# Editing a nanobody against a putative archaeal zinc protease domain

The target is a putative ATP-dependent zinc protease domain-containing protein from a Candidatus Bathyarchaeota archaeon.

Target sequence, possibly a single domain: MRRKKVGLVERVRVSGPKGAFWINAKIDTGSERTSLDSRLTRKIGLGPVLGYVKIRSSHRDTSMKRPVMKIKLDIAGEKFTLNAGINDRSRLRYRAIIGKDVLTAGHFLIDPAKPKPKPIHKKPKP

Starting nanobody, numbered sequentially along the chain: QVQLQESGGGLVQAGGSLRLSCAASGNISSIPSRGWYRQAPGKEREFVAAIFSSGVTFYADSVKGRFTISRDNAKNTVYLQMNSLKPEDTAVYYCASLNSDYWGQGTQVTVSS

A model of the two together, with the target as the first chain:
């Protein structure tokens, strides 16, 4: 079987207890854990909260204090259940980050030349 | 630099209520999201509740329905309203930034049976 490829940005489906949605997510080899902006949790409901992530703490890695929730993720035709970190990403271009947890579990190859998916735009409700 | 100061702890009978406050001072723009954590004697520090800059809130399963986190941006203060308190809620409660390595000094909550 050929290993599946992902680009620098992939269209993914994120699912939780109360819904699912598609979003363009940044592929980030610099992140250990896949993460979501807190606003995205409103679209899928709150799943099990596993407390804050605490992995070998250092004074420089404050993201270890953030809540973790279980989500389902569809990316590049593969399905995952994983513990996603919850961040404040409202001012960033990509509100979902796919980290090494998913990239490793899916054995993905990264192809920087793969075209980015088209933006997902919906008119805001009045 | 940021300082976080908790207040509102104390001794209360089971079934009672307390409201904790976490006032922030200094460079508060660097701490848009805050949370509450607690540590009982002999146990690891555990997550209680969080409020993000977006207004989204999270709760540990053990406190859902009993505790409410909220904030007052004008006072740079985050609150934890604790209702229906149980002896197992006895702990030191810490306010913390979710975005940085700032912690308050902690406030003791003791729930008597």
């Amino acid at each position: 079987m050929r290993r599946k490829k992902v680009g620098l940005v992939e269209r993914v489906r994120v699912s939780g207890p109360k819904g699912a949605f598609w979003i363009n997510a940044k592929i980030d080899t610099g992140s250990e854990r896949t993460s979501l902006d807190s606003r995205l949790t409103r679209k899928i409901g709150l799943g099990p909260v596993l407390g804050y992530v605490k992995i070998r703490s250092s004074h420089r890695d404050t993201s270890m204090k953030r809540p973790v929730m279980k989500i389902k993720l569809d990316i590049a035709g593969e399905k995952f259940t994983l513990n996603a970190g919850i961040n404040d990403r409202s001012r960033l271009r990509y509100r979902a980050i796919i980290g090494k947890d998913v990239l490793t579990a899916g054995h993905f190859l990264i192809d920087p030349a793969k075209p980015k998916p088209k933006p997902i735009h919906k008119k805001p409700k009045p | 630099q940021v300082q976080l100061q908790e207040s509102g702890g104390g001794l209360v009978q089971a079934g009672g209520s307390l409201r904790l406050s976490c006032a922030a001072s200094g460079n508060i723009s660097s701490i848009p999201s805050r949370g509450w954590y607690r540590q009982a004697p002999g146990k690891e520090r555990e997550f209680v509740a969080a409020i993000f800059s977006s207004g989204v809130t999270f709760y540990a399963d053990s406190v859902k329905g009993r505790f409410t986190i909220s904030r007052d941006n004008a006072k740079n203060t985050v609150y934890l309203q604790m209702n229906s308190l149980k002896p197992e809620d006895t702990a030191v409660y810490y306010c913390a930034s979710l975005n940085s390595d700032y912690w308050g000094q902690g406030t003791q909550v003791t729930v008597s049976s």

All structures and effects described here come from prediction, not measurement.

## Trial 1. S54->Y

S54->Y gives a worse predicted binder. In the starting design, this CDR2 serine sits against a target helix, hydrogen bonding to S38, touching R39 and reaching R42 through its backbone. The variant has no reliable modelled pose, but a tyrosine ring is plausibly too bulky here. The serine stays.

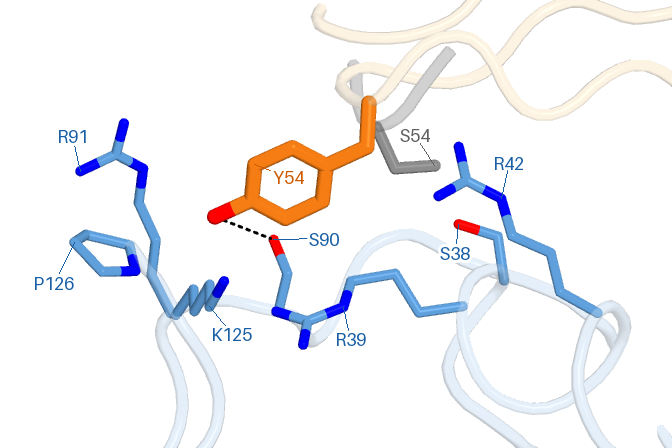
S54->Y near target S38, R39 and R42, with the old side chain in gray, the new one in orange and target residues in blue. Throughout, dashed lines are the polar contacts of just the one model drawn; some don't hold up in repeat predictions, and the text doesn't count them.

## Trial 2. P32->N

Once P32->N is adopted, the binder is predicted to hold the target far more loosely. P32, in CDR1, only grazes the target's D88, so its contacts do not explain the loss. Proline restricts the backbone and may keep the loop in shape. It is retained.

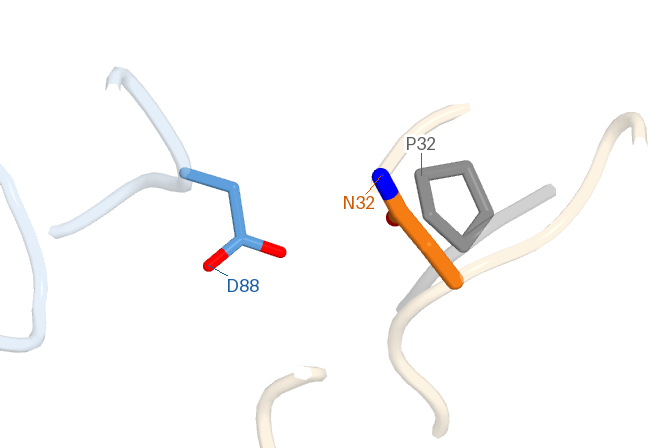
P32->N beside target D88.

## Trial 3. Y59->S

If the binder takes on Y59->S, its predicted engagement with the target is severely impaired, and the edit is dropped. This CDR2 tyrosine merely brushes the target's V49. Its ring may support the nanobody's own structure, though the contacts leave the cause open.

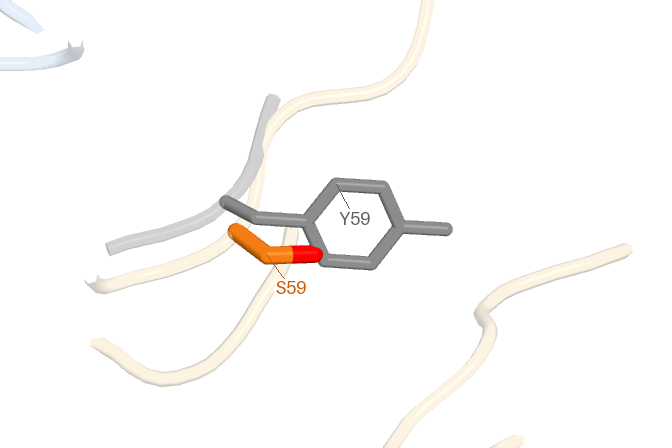
Y59->S, with no target residue close enough to be drawn.

## Trial 4. S33->D + F52->Q + S53->R + Y102->T

With S33->D + F52->Q + S53->R + Y102->T in place, predicted binding falls steeply. The binder's S33 (CDR1) and S53 (CDR2) both hydrogen bond to the target's D88, while Y102 (CDR3) lightly touches its K65. F52, in CDR2, lies against target S38, P67, I86, N87 and D88.

An aspartate at 33 could repel D88, and glutamine gives up the broad aromatic face at 52. Neither effect is isolated, and the set is discarded.

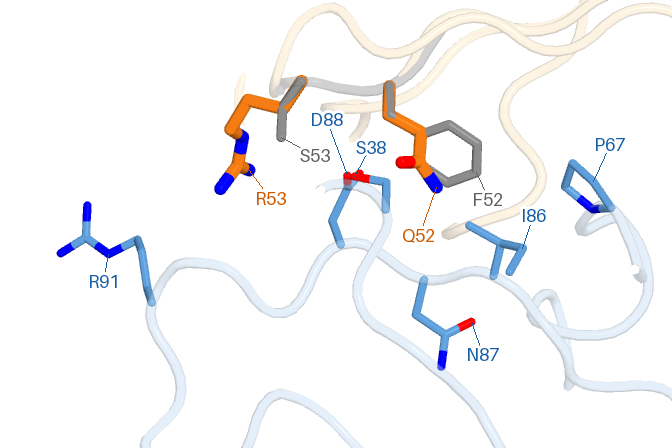
F52->Q and S53->R laid onto the earlier pose, near target S38, P67, I86 and D88.

## Trial 5. V56->Y + S97->N + S100->V + Y102->L

Applied to the best design so far, still the starting one, V56->Y + S97->N + S100->V + Y102->L strongly disfavors binding in the prediction. CDR2's V56 rests on the target helix at S38 and R42. In CDR3, S97 and S100 bond to target K65 through their backbones, and Y102 grazes it. Tyrosine might crowd the helix, or the other edits might reshape CDR3. None is kept.

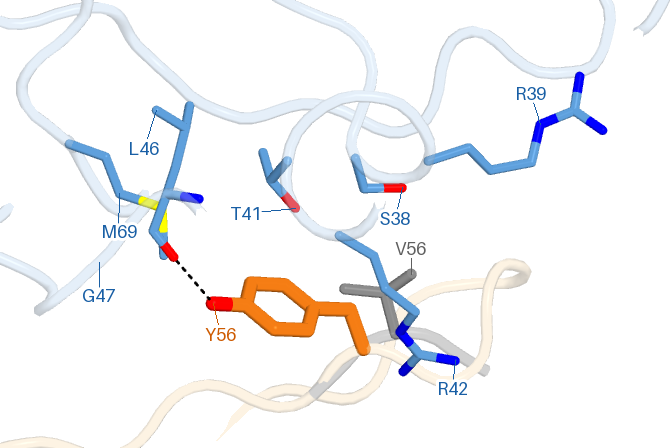
V56->Y near target S38, R39, T41 and R42.

## Trial 6. V56->N

If you make V56->N in this binder, predicted binding goes down sharply. Asparagine is close to valine in size but polar, and no dependable pose emerges. The contact with target S38 and R42 therefore seems to suit a compact, nonpolar side chain, so valine remains.

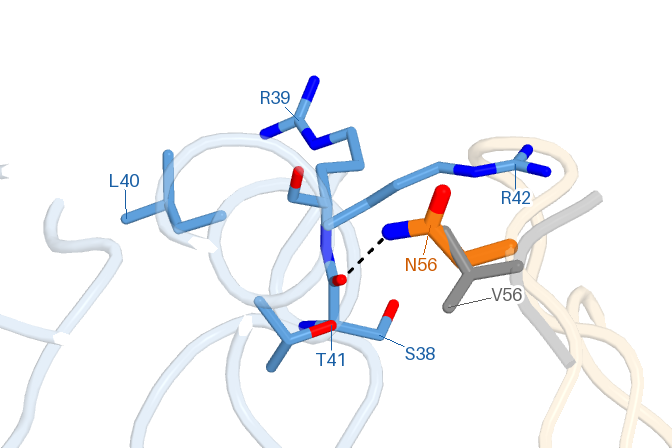
V56->N beside target S38, R39 and R42.

## Trial 7. F58->L

F58->L yields a better predicted binder. The CDR2 phenylalanine covers a hydrophobic target patch of L46, V49, P67 and I86. Leucine gives up L46, keeps the others and reaches M69, suggesting that a smaller, flexible side chain fits the patch better.

Elsewhere, binder D61 meets target P48, A96 settles against target K65, and L98 forms a backbone-to-backbone hydrogen bond with that lysine. Framework Y37 loses its bond to the K65 backbone. This variant becomes the best design so far.

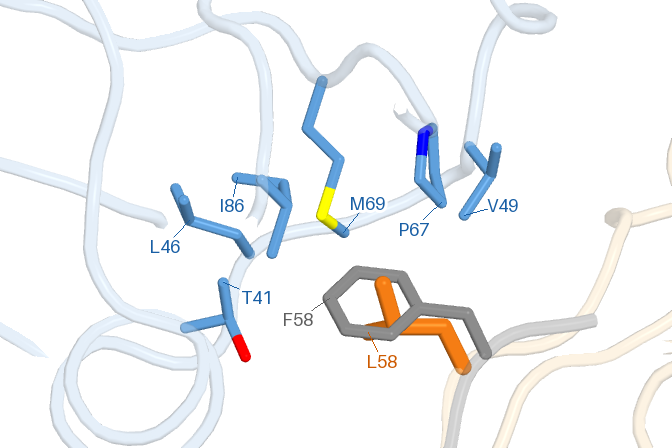
F58->L among target L46, V49, P67, M69 and I86.

## Trial 8. F52->K

Once F52->K is introduced, the binder is expected to grip the target much more loosely. The phenylalanine spans the target from S38 and P67 to the strand at I86, N87 and D88. Lysine could in principle pair with D88, yet the model finds no convincing pose. A charged chain probably cannot replace a flat ring against proline and isoleucine, and F52 stays.

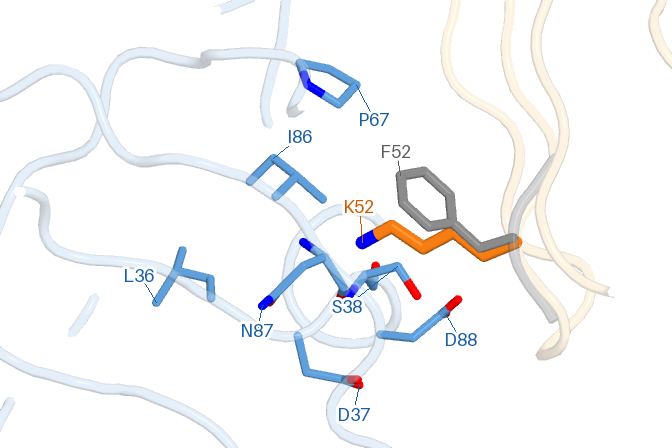
F52->K laid onto the earlier pose, near target S38, P67, I86 and D88.

## Trial 9. S53->M

If the binder takes on S53->M, its engagement with the target will likely be enhanced. The serine's hydrogen bond to target D88 is replaced by one from the binder's backbone, and methionine also lies against that aspartate. A hydroxyl thus appears unnecessary at this CDR2 position. The edit is carried forward alongside L58.

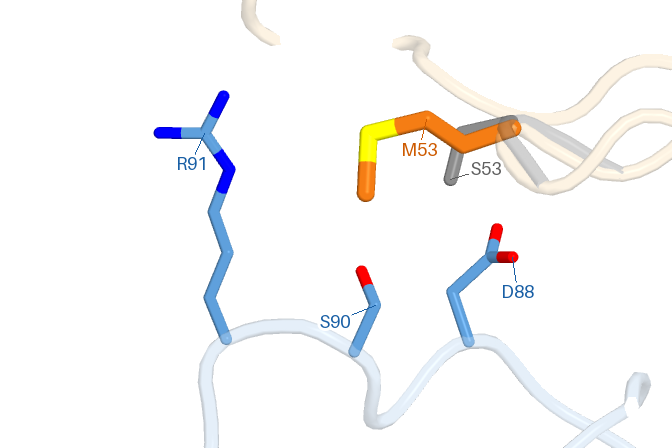
S53->M near target D88, S90 and R91.

## Trial 10. F52->L + L58->I + A96->E + D101->N

With F52->L + L58->I + A96->E + D101->N in place, computed binding falls a long way. The CDR2 edits remove the ring over target P67 and I86 and change the branching of the leucine on the hydrophobic patch. In CDR3, a charged glutamate replaces the small alanine against target K65. D101, which here touches target T62 and hydrogen bonds to S63, loses its charge. Any of these could contribute, and all are set aside.

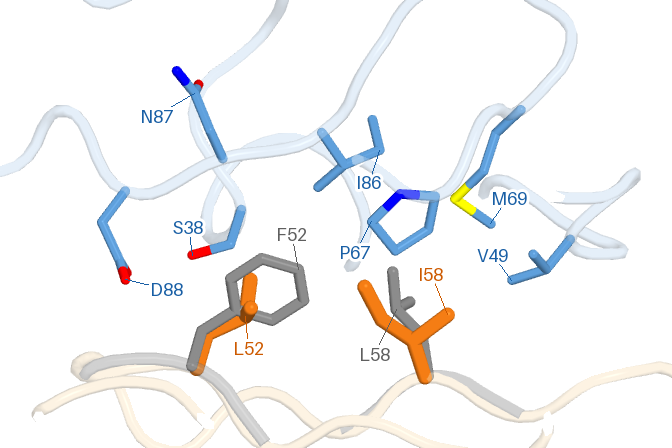
L58->I and F52->L laid onto the earlier pose, near target V49, P67, M69 and I86.

## Trial 11. M53->G + S54->P + S97->L + N99->T

Applied to the best design so far, M53->G + S54->P + S97->L + N99->T is predicted to favor binding. G53 keeps the backbone bond to target D88 without a side chain. P54 gives up the serine's bond to target S38, but stays against R39 and adds D88 and S90. Glycine and proline may together suit a tight CDR2 turn.

In CDR3, L97 loses its backbone bond to target K65 and only skims it. T99 faintly touches target T62 and M64, where asparagine brushed M64 and D88.

In the framework, E44 gains a salt bridge to target K54, and Y37 regains its bond to the K65 backbone. Binder S33, D61 and L98 lose contacts with target D88, P48 and P67, respectively. The set is adopted, although no single edit can be credited.

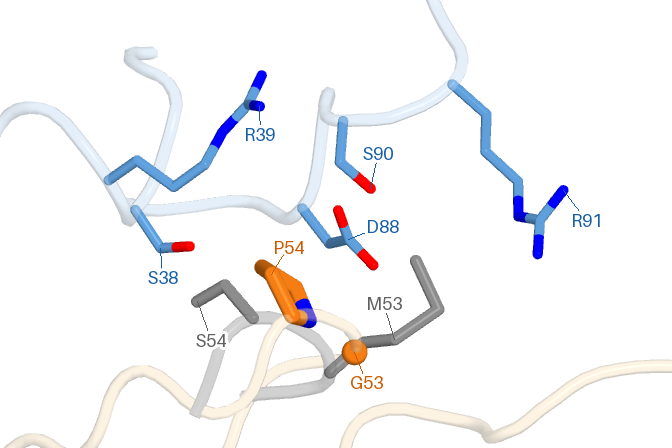
S54->P and M53->G near target S38, R39, D88 and S90.

## Trial 12. S100->T

If you make S100->T, predicted binding stays about where it was. Both residues bond to target K65 through the CDR3 backbone, which may explain why an extra methyl group matters little. Framework R45 gains a backbone bond to target Y52 without clear benefit, and the serine is kept.

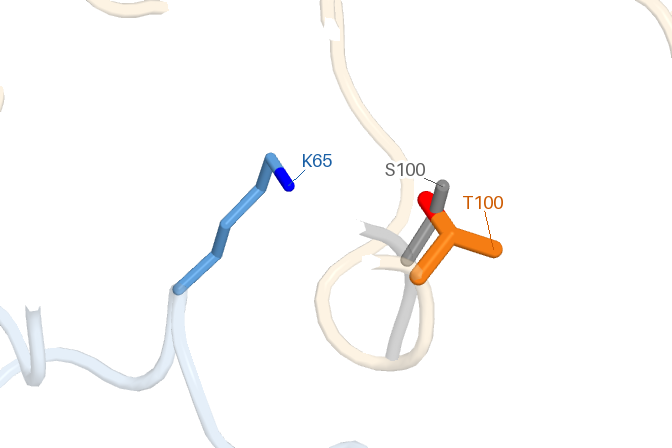
S100->T beside target K65.

## Trial 13. S33->Y + F52->W + G53->S + L98->V

S33->Y + F52->W + G53->S + L98->V makes a far worse predicted binder. S33 now only grazes target D88, which F52 and G53 also contact, so larger side chains at these positions may overcrowd the area. Valine also shortens the CDR3 side chain lying on target K65. The causes cannot be separated, and the edits are dropped.

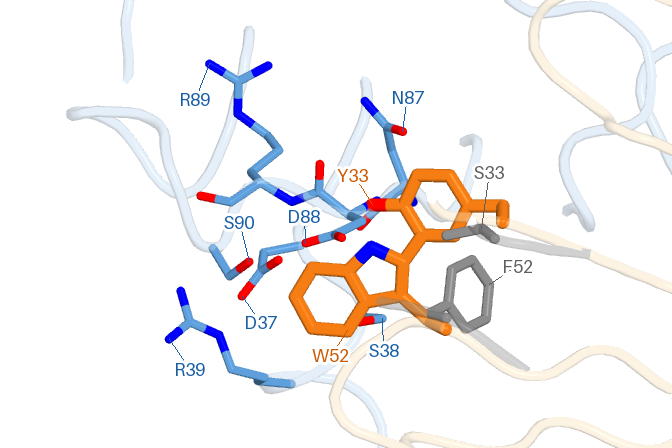
F52->W and S33->Y laid onto the earlier pose, near target S38, N87 and D88.

## Trial 14. I31->V

Once I31->V is adopted, the binder is predicted to bind much as before. Neither residue at this CDR1 position makes a lasting target contact, consistent with the lost methyl group having little effect. The best design so far keeps its isoleucine.

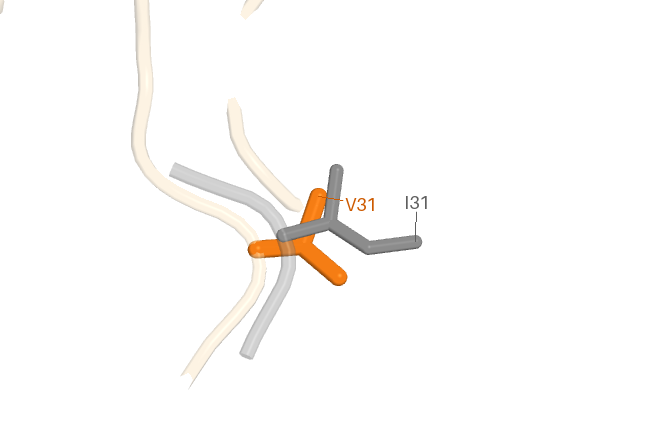
I31->V, with no target residue near enough to be drawn.

## Trial 15. F52->I + P54->V + A96->S + D101->L

If the binder takes on F52->I + P54->V + A96->S + D101->L, its predicted engagement is greatly impaired. CDR2 loses both its aromatic ring and the proline against target R39, D88 and S90, while the CDR3 alanine on target K65 becomes polar. D101 now forms a salt bridge with target R56, which leucine cannot make, and a backbone bond to K65. Several losses are plausible, and the variant is not kept.

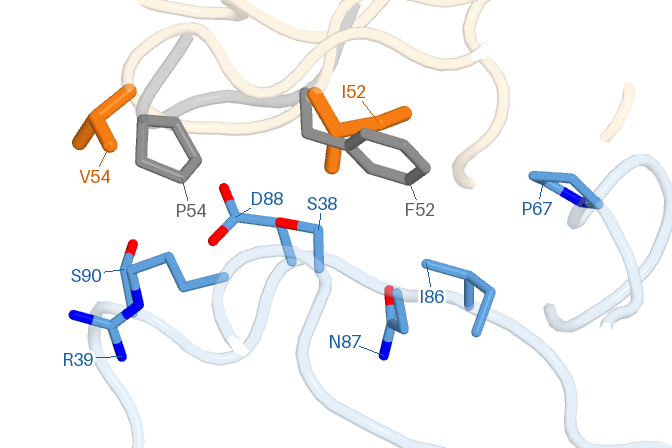
F52->I and P54->V laid onto the earlier pose, near target R39, P67, I86 and D88.

## Trial 16. G53->S + P54->S + V56->S + L97->S

With G53->S + P54->S + V56->S + L97->S in place, modelled binding drops markedly. Positions 53, 54 and 97 return to their starting serines, undoing much of trial 11. The new element is serine in place of V56, which rests on target S38 and R39. Losing that nonpolar contact would agree with trial 6, but the reversions may also contribute. The set is discarded.

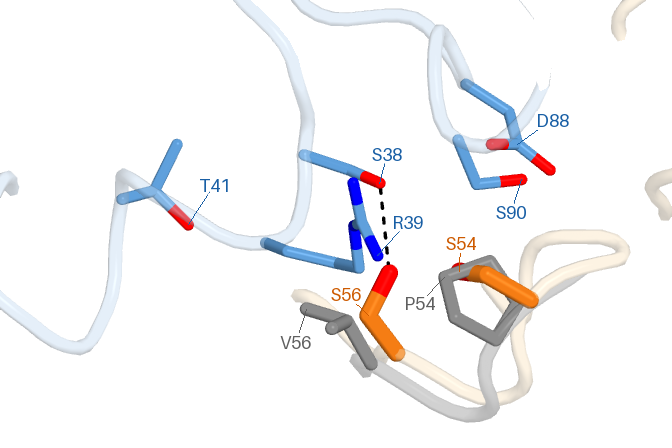
P54->S and V56->S near target S38, R39, D88 and S90.

## The resulting design and the target's preferences

The best design overall comes from trial 11 and carries S53->G + S54->P + F58->L + S97->L + N99->T. It has a confidently modelled interface and is predicted to bind far better than the start.

Final sequence: QVQLQESGGGLVQAGGSLRLSCAASGNISSIPSRGWYRQAPGKEREFVAAIFGPGVTLYADSVKGRFTISRDNAKNTVYLQMNSLKPEDTAVYYCALLTSDYWGQGTQVTVSS

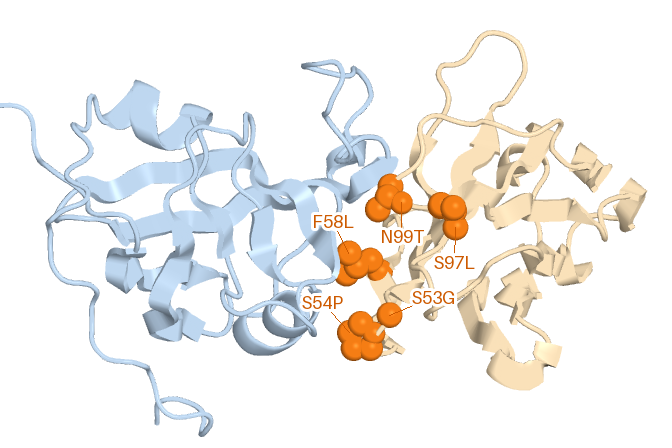
The final complex, with the target in pale blue, the binder in pale orange and side chains that differ from the start as orange spheres.

The predictions favor a closely fitted, largely nonpolar CDR2. They call for phenylalanine at 52 over target P67 and I86, compact valine at 56 against the helix, and leucine at 58 on the patch of V49, P67, M69 and I86. Position 53 can bond to target D88 through its backbone, and glycine there works with proline at 54 within the set tested.

The other modelled anchor is target K65, held by binder A96 and L98, the backbone of residues 100 to 102, and framework Y37 and W103. Framework F47 adds an aromatic contact with target V49 and P67. Acidic side chains at binder 44 and 101 pair with target K54 and R56, though neither is tested alone.

The predictions argue against lysine at 52, tyrosine at 54 and asparagine at 56. Every variant lacking F52 fares much worse, although most carry other edits too. P32 and Y59 are also best preserved despite their slight contact with the target, whereas I31->V and S100->T appear to be tolerated.